Client: My target is a DUF2573 domain-containing protein from Paenibacillus: MTDNLSASFDALLEKYADLLTGHTDTATVEKVKMWALYNHMHKTMPNLTRHWNNANPEGKAAVRALFEEIKQMNEAHRANEGDEQ

My starting antibody Fv is: VH: QVQLQESGPGLVAPSQSLSITCTVSGFSLTKRNVNWVRQPPGKGLEWLGMITNDGSTYYNSALKSRLSISKDNSKSQVFLKMNSLHTDDTARYYCARSIKNTMHYWGQGTTLTVSS VL: DIVLTQSPASLSASVGETVTITCRASGNVHNKLAWYQQKQGKSPQLLVYSGSNLADGVPSRFSGSGSGTQYSLKINSLQPEDFGSYYCQHRARIPFTFGGGTKLEIK

Backbone model:
């Protein structure tokens, strides 16, 4: 039961990363997972993420770089779609 | 036959604005993306931005606050505008059409000099 | 932004030699890597797209290879018309940055 959900959810995440960035390699999928989870934690528990940011300036910078990377991949994926058809 | 041709002011003073026009023929701007690239004298190529077939725009992050790309599909023209010019903006400016998201067709370029 | 580092920055070689130019990316570009040639005073011209595909009309003495963060352009049997500058460019992320270039001079 739990293993079946885990496998099917991994497949869903892979498809989500593909549609978002155009890539399905393990490193990209893990980045998309972290990006999505951090965004959810910040929206639902902003005091937690703010406290962590204040205590962890290197971690804050790394999360900002992650968000920028995901944005850049999404923009390139969308721009590249215009020429392939 | 695919052709692109850039035309611009040639010489502009610092702090002024640049407007360069890319006139295309042999293809429709509704079907292909157009990129802008510049090259300072004796230096390498720098990607400035692009406009897609559907009109979306994407910019070099370092220049985004000063750049604007637009087009007129019916006139087969793409426009590059850049505000707050510096002498460092002196370069040859190219427009280029992509095929399979690589720039197969380039204009001859137009030179911009930014000088007091 | 992805930084592309080309090596060497300049290169002298004789006609008939084989040369290799490299492009290292600061992050995975997923084979979305192109090579351009620019002869003195001319517009750039596409040589290779998607890592290894030759553009139409490019002589077979040119070849591209690589994956991930490491890419190469190889020129077999160098000809006099091959002198000029070579640039890599990626399309994996906005902005679509170029490498710093490699100037190839004929001895």
């Amino acid at each position: 039961m739990t293993d079946n959900l885990s496998a099917s959810f991994d497949a869903l995440l892979e498809k989500y990363a593909d549609l978002l960035t155009g890539h399905t390699d393990t490193a990209t999928v893990e980045k998309v997972k972290m990006w999505a989870l951090y965004n959810h934690m910040h929206k639902t528990m902003p005091n937690l993420t703010r406290h962590w940011n204040n205590a962890n300036p290197e971690g804050k910078a790394a999360v900002r770089a992650l968000f920028e990377e995901i944005k850049q991949m999404n923009e390139a994926h969308r721009a590249n779609e215009g020429d392939e058809q | 036959q695919v052709q692109l041709q850039e035309s611009g002011p040639g010489l502009v003073a610092p702090s002024q604005s640049l407007s360069i026009t890319c006139t295309v023929s042999g293809f429709s701007l509704t079907k292909r993306n157009v990129n802008w690239v510049r090259q300072p004298p004796g230096k390498g190529l720098e990607w400035l931005g692009m406009i897609t077939n559907d009109g979306s725009t994407y910019y070099n992050s370092a220049l985004k606050s000063r750049l604007s790309i637009s087009k007129d599909n019916s006139k087969s023209q793409v426009f590059l505008k850049m505000n707050s010019l510096h002498t460092d903006d002196t370069a040859r400016y190219y427009c280029a059409r992509s095929i399979k998201n690589t720039m197969h067709y380039w204009g001859q370029g137009t030179t911009l000099t930014v000088s007091s | 932004d992805i930084v592309l580092t080309q090596s060497p920055a300049s290169l002298s070689a004789s006609v008939g030699e084989t040369v290799t130019i490299t492009c290292r990316a600061s992050g995975n570009v997923h084979n979305k890597l192109a090579w351009y040639q620019q002869k003195q005073g001319k517009s750039p011209q596409l040589l290779v797209y998607s890592g290894s595909n030759l553009a139409d009309g490019v002589p077979s003495r040119f070849s591209g290879s690589g994956s991930g963060t490491q890419y190469s352009l190889k020129i077999n049997s160098l000809q006099p018309e091959d002198f000029g500058s070579y640039y890599c460019q990626h399309r994996a992320r906005i902005p679509f940055t170029f490498g710093g270039g490699t100037k190839l001079e004929i001895k």

How does it sit?

Consultant: Every structure and outcome here is computed rather than measured. Numbering is sequential along each chain; HC and LC mark the antibody's heavy and light chains, and unmarked residues are the target's. The Fv lies along the helix from Glu69 to Gly82. LC CDR3 covers its earlier turns, the HC loops meet its end and the acidic tail at Asp83 and Glu84, and LC CDR1 reaches the loop bearing His23 and Asp25. This design is our first template.

Client: The first trial is LC Ala55 to Lys, at a CDR2 position with no steady target contact. Tell me if it compromises binding.

Consultant: No, predicted binding is intact and about the same. The lysine finds no partner either, and the template stays.

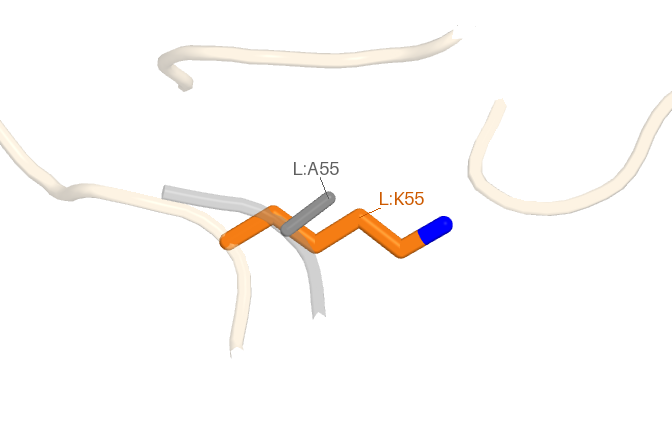
LC Ala55 to Lys, old side chain gray and new orange, with no target residue near enough to appear in blue. Only one of the repeated predictions is pictured each time, with dashes for its possible hydrogen bonds; some don't hold up in repeat predictions, and the text doesn't count them.

Client: HC Arg32 grazes Asp83, and HC Tyr58 packs against Glu75 and Ala79. Is a variant with HC Arg32 to Lys and HC Tyr58 to Arg an improvement?

Consultant: No, it's predicted to be on par, so neither is kept. HC Lys32 hydrogen-bonds to the Gln85 backbone and HC Arg58 to the Glu75 backbone, but HC Asn33 loses its backbone bond to Asp83. Gains and losses may cancel.

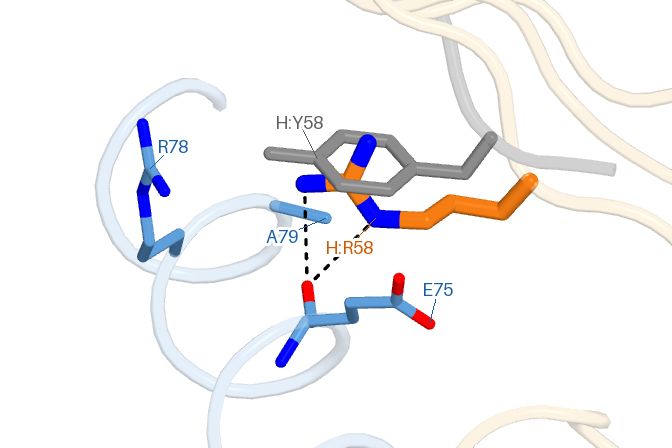
HC Tyr58 to Arg, beside Glu75, Arg78 and Ala79.

Client: HC Ser98 hydrogen-bonds to Asp83, which HC Lys100 brushes. LC Arg93 salt-bridges Glu69 and packs against Gln72 and Met73, near the like charge of Lys31. Do HC Ser98 to Asn, HC Lys100 to Met and LC Arg93 to Phe give better affinity?

Consultant: No, poorer predicted affinity. HC Asn98 still bonds to Asp83, but HC Met100 makes no steady contact, and LC Phe93 keeps only Gln72 and Met73. Two hydrogen bonds to Gln72 also disappear. I can't single out one mutation, and the template stays.

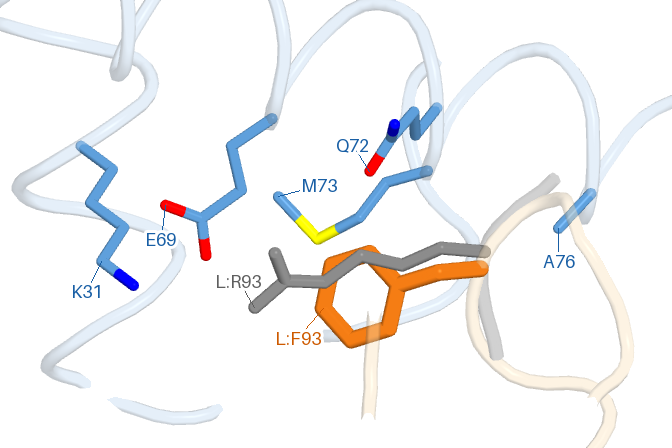
LC Arg93 to Phe, with the target's Lys31, Glu69, Gln72, Met73 and Ala76.

Client: LC Arg91 hydrogen-bonds to Asn80 through both backbone and side chain. Would the antibody bind better or worse after LC Arg91 to Asp?

Consultant: Better, in the prediction, and this becomes the template. The aspartate gives up those bonds and merely grazes Ala76, while HC Ser98 loses its bond to Asp83. However, HC Thr52 now packs on Ala79, HC Asn53 bonds to the Gly82 backbone, and the HC Lys100 backbone bonds to Asp83. Removing the long arginine may let the heavy chain settle against the helix end.

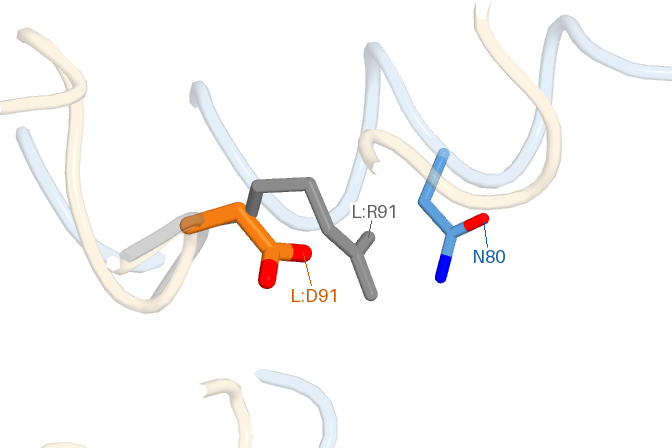
LC Arg91 to Asp, next to Asn80.

Client: HC Arg32 now bonds to the Glu84 backbone, HC Tyr58 still lies against Glu75 and Ala79, and HC Ser98 skims Asp83. What would you expect from HC Arg32 to His, HC Tyr58 to Ala and HC Ser98 to Gly?

Consultant: Probably stronger binding, so all three enter the template. HC His32 keeps the backbone bond and also packs on Glu84, while HC Ala58 loses contact. HC Ile99 gains packing on Gln85, and HC Lys100 bonds to Asn80. Glycine may let CDR3 fit the tail more closely, though the credit belongs to the group.

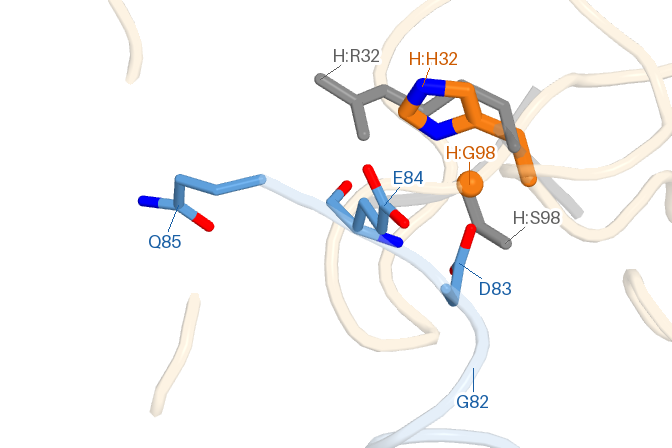
HC Arg32 to His and HC Ser98 to Gly, alongside Gly82, Asp83, Glu84 and Gln85.

Client: LC Ile94 pairs backbones with Gln72 and packs against Glu75 and Ala76; LC Ala55 remains out of contact. Tell me if LC Ile94 to Thr with LC Ala55 to Lys compromises binding.

Consultant: It doesn't; it's predicted to strengthen it, and both carry forward. LC Thr94 preserves the backbone pairing and adds a hydrogen bond to Glu75, as suits a hydroxyl beside a carboxylate. LC Lys55 again touches nothing and was neutral alone, making threonine the likelier contributor.

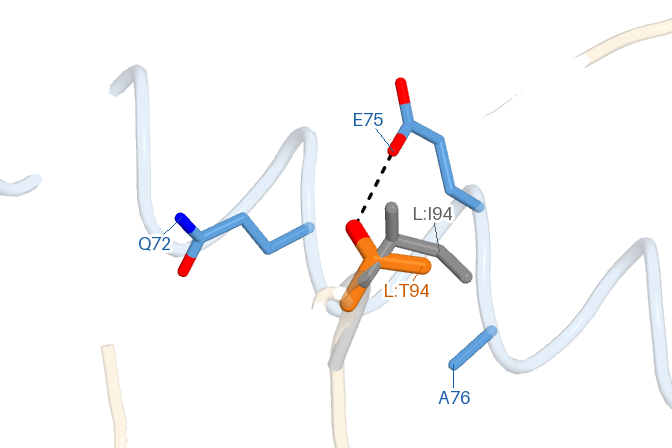
LC Ile94 to Thr, with Gln72, Glu75 and Ala76.

Client: HC Asn101 bonds to the backbones of Ala76 and Asn80, and through its own backbone to Asp83. LC Asp91 grazes Ala76 and Asn80, and LC Phe96 packs on Ala76. Do HC Asn101 to Arg, LC Asp91 to Gly and LC Phe96 to Val improve on the template?

Consultant: No, they're a large predicted step backward, and we drop them. No reliable binding arrangement emerges, so new contacts can't be read. Arginine may crowd the helix while valine leaves a gap over Ala76, but neither is tested alone.

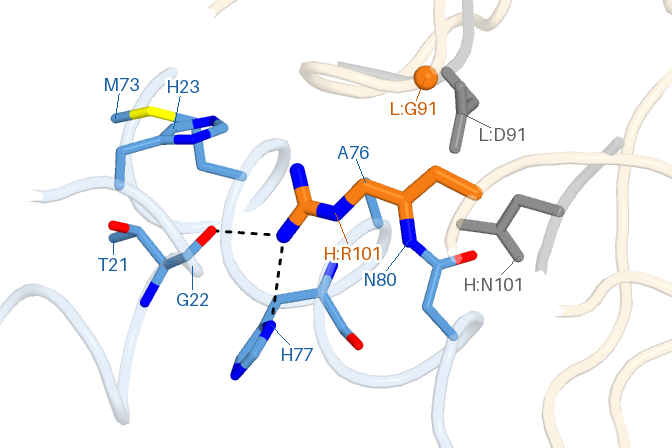
HC Asn101 to Arg and LC Asp91 to Gly, with target residues including His23, Met73, Ala76 and Asn80.

Client: HC Gly98 only brushes Asp83 and Glu84. Does HC Gly98 to Asn give better affinity?

Consultant: No, computed affinity is poorer, so glycine stays. The asparagine just grazes Asp83. Despite new bonds elsewhere to Asp83, HC Asn33 and HC Lys100 lose backbone hydrogen bonds to the target. A side chain here seems to disturb the fit of its neighbors.

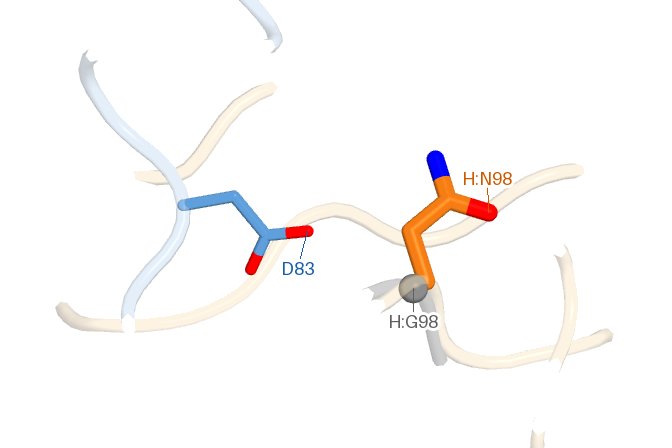
HC Gly98 to Asn, near Asp83.

Client: HC Lys100 bonds to Asn80 and Asp83, LC Thr94 to Gln72 and Glu75, and LC Phe96 covers Ala76. Would binding be better or worse after HC Lys100 to Val, LC Thr94 to Asp and LC Phe96 to Leu?

Consultant: Far worse, apparently, with no dependable complex predicted; the template stands. Valine can't make lysine's side-chain bond, aspartate could repel Glu75, and leucine removes the ring over Ala76. Any of these might contribute.

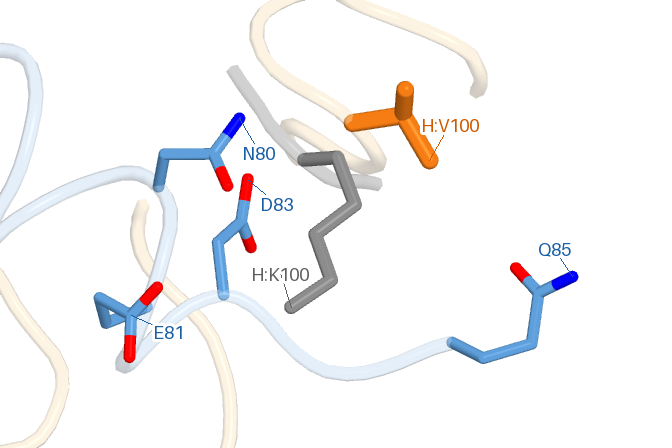
HC Lys100 to Val, overlaid on the template's pose, with Asn80, Glu81, Asp83 and Gln85.

Client: HC His32 holds Glu84, HC Asn33 bonds to the Ala79 backbone and to Asp83, and LC His30 rests on His23. What should HC His32 to Arg, HC Asn33 to Ile and LC His30 to Asn do to binding?

Consultant: Probably weaken it greatly, so none is kept. HC Arg32 packs on Glu84 without the hydrogen bond, and HC Ile33 scarcely reaches Ala79 or Asp83. LC Asn30 gains bonds to His23 and Asp25. I suspect the loosened hold on the helix end and tail.

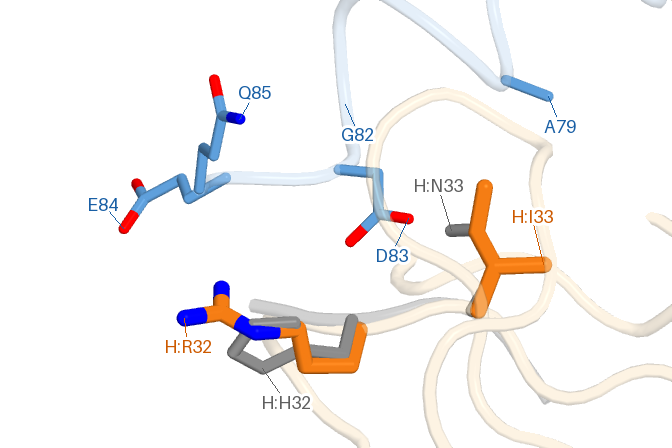
HC His32 to Arg and HC Asn33 to Ile, with Ala79, Gly82, Asp83, Glu84 and Gln85.

Client: LC Arg93 still salt-bridges Glu69 and packs against Gln72 and Met73. Tell me if LC Arg93 to Ser compromises binding.

Consultant: No, modelled binding is about unchanged, and the template stays. Serine loses the salt bridge but keeps Gln72 and Met73, while the LC Ala92 backbone gains a bond to His23. The bridge looks dispensable.

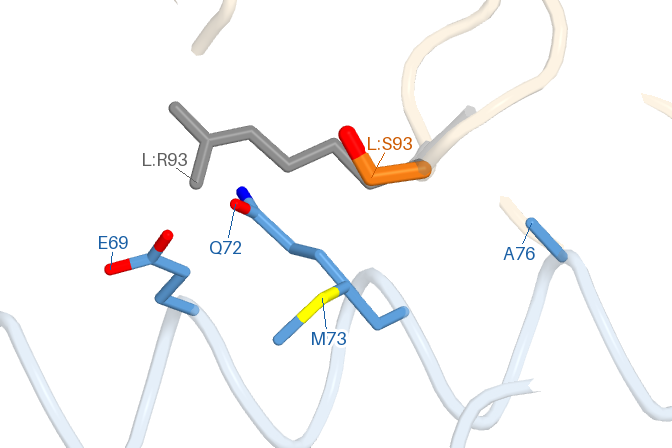
LC Arg93 to Ser, with Glu69, Gln72, Met73 and Ala76.

Client: HC Asn33 bonds to Ala79 and Asp83, HC Ser56 has no steady contact, and LC Ala92 skims His23, Met73 and Ala76. Are HC Asn33 to Leu, HC Ser56 to Val and LC Ala92 to Ser an improvement?

Consultant: No, a predicted step backward, which we leave behind. HC Leu33 packs on Ala79 and Asp83 but cannot donate a side-chain bond to the Ala79 backbone. HC Val56 just reaches Arg78, and LC Ser92 touches what alanine did. The lost bond is my suspect, though it isn't isolated.

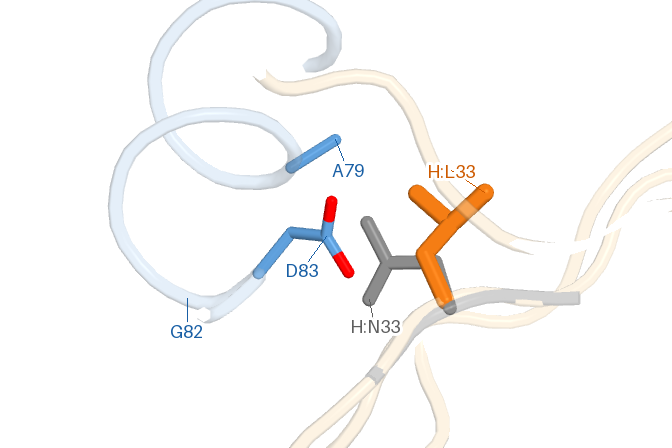
HC Asn33 to Leu, with Ala79, Gly82 and Asp83.

Client: HC Thr52 packs on Ala79, and LC Arg93 pairs with Glu69. Do HC Thr52 to Met and LC Arg93 to Lys give better affinity?

Consultant: No, about equal predicted affinity, so the template stays. Methionine also packs on Ala79, and lysine keeps the salt bridge and the packing on Gln72 and Met73. Each appears to do its predecessor's job.

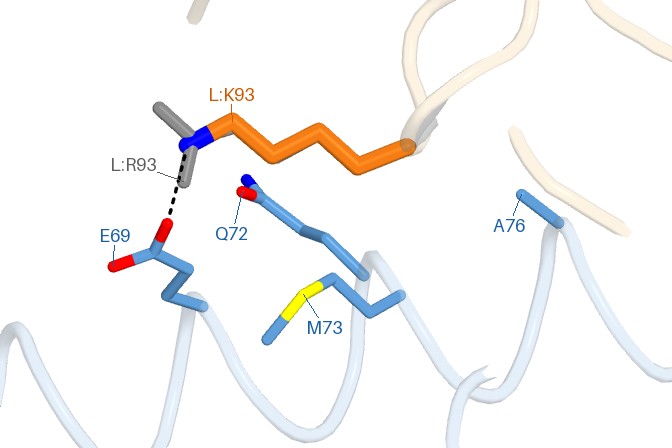
LC Arg93 to Lys, with Glu69, Gln72, Met73 and Ala76.

Client: HC Lys100 and HC Asn101 grip Asn80 and Asp83, while LC Ala92 lightly touches His23, Met73 and Ala76. Would binding be better or worse after HC Lys100 to His, HC Asn101 to Tyr and LC Ala92 to Lys?

Consultant: Far worse, in the prediction, and we discard them. The antibody shifts: HC His100 lands on Met73, HC Tyr101 bonds to Asp25 and Thr28, and LC Lys92 salt-bridges Asp18. HC CDR1 loses its bonds to Asp83 and Glu84. The new contacts seem a poor exchange for holding the tail.

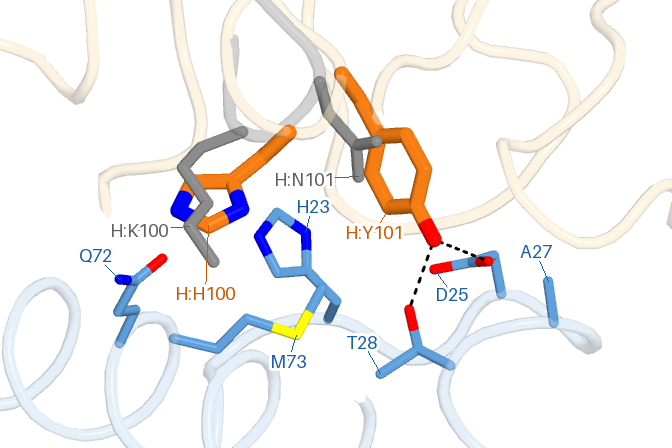
HC Asn101 to Tyr and HC Lys100 to His, with the template overlaid on the variant's pose, near His23, Asp25, Thr28 and Met73.

Client: LC His30 packs on His23. What would you expect LC His30 to Asn to do by itself?

Consultant: Probably nothing to binding strength, so histidine stays. Asparagine adds hydrogen bonds to His23 and Asp25, perhaps little better than those it would make with water. That points to the HC 32 and 33 mutations for the large drop when all three were combined.

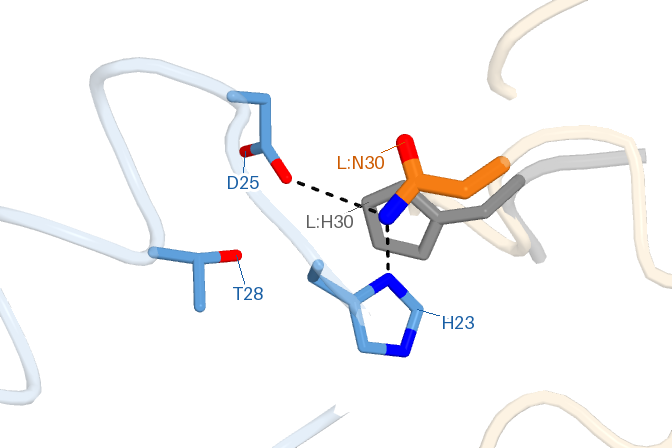
LC His30 to Asn, with His23, Asp25 and Thr28.

Client: Which design is best overall?

Consultant: The one combining HC Arg32 to His, HC Tyr58 to Ala, HC Ser98 to Gly, LC Ala55 to Lys, LC Arg91 to Asp and LC Ile94 to Thr. It's predicted to bind far better than the start, with a confidently modelled interface: VH: QVQLQESGPGLVAPSQSLSITCTVSGFSLTKHNVNWVRQPPGKGLEWLGMITNDGSTAYNSALKSRLSISKDNSKSQVFLKMNSLHTDDTARYYCARGIKNTMHYWGQGTTLTVSS VL: DIVLTQSPASLSASVGETVTITCRASGNVHNKLAWYQQKQGKSPQLLVYSGSNLKDGVPSRFSGSGSGTQYSLKINSLQPEDFGSYYCQHDARTPFTFGGGTKLEIK

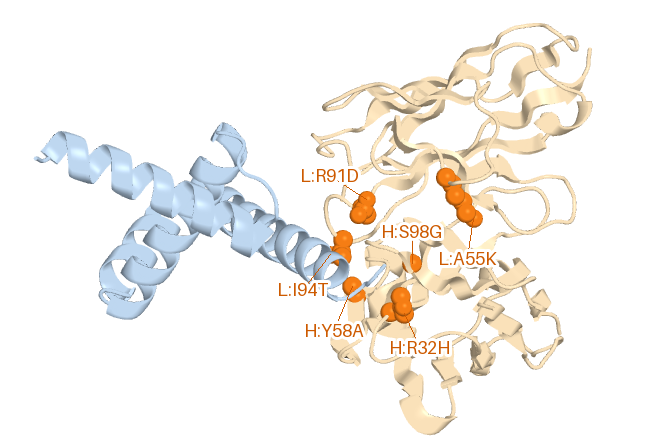
The final complex, target pale blue and antibody pale orange, with side chains that differ from the start as orange spheres.

Client: What does this target want from a binder?

Consultant: The predictions favor a polar grip on the helix end and tail, from Ala79 to Glu84, largely through the target's backbone. HC His32, HC Asn33, HC Lys100 and HC Asn101 supply it, with glycine at HC 98 apparently making room. Along the helix, they favor aspartate over arginine at LC 91 and a hydroxyl at LC 94 facing Glu75, with LC Phe96 retained over Ala76. LC 30 and LC 93 tolerate some change, and extra bonds to the His23 loop bring no evident gain.

Avoid asparagine at HC 98. Though tested only in combinations, hydrophobic residues at HC 33, replacements for HC Lys100, bulky residues at HC 101 and smaller ones at LC 96 all accompany weaker predicted binding.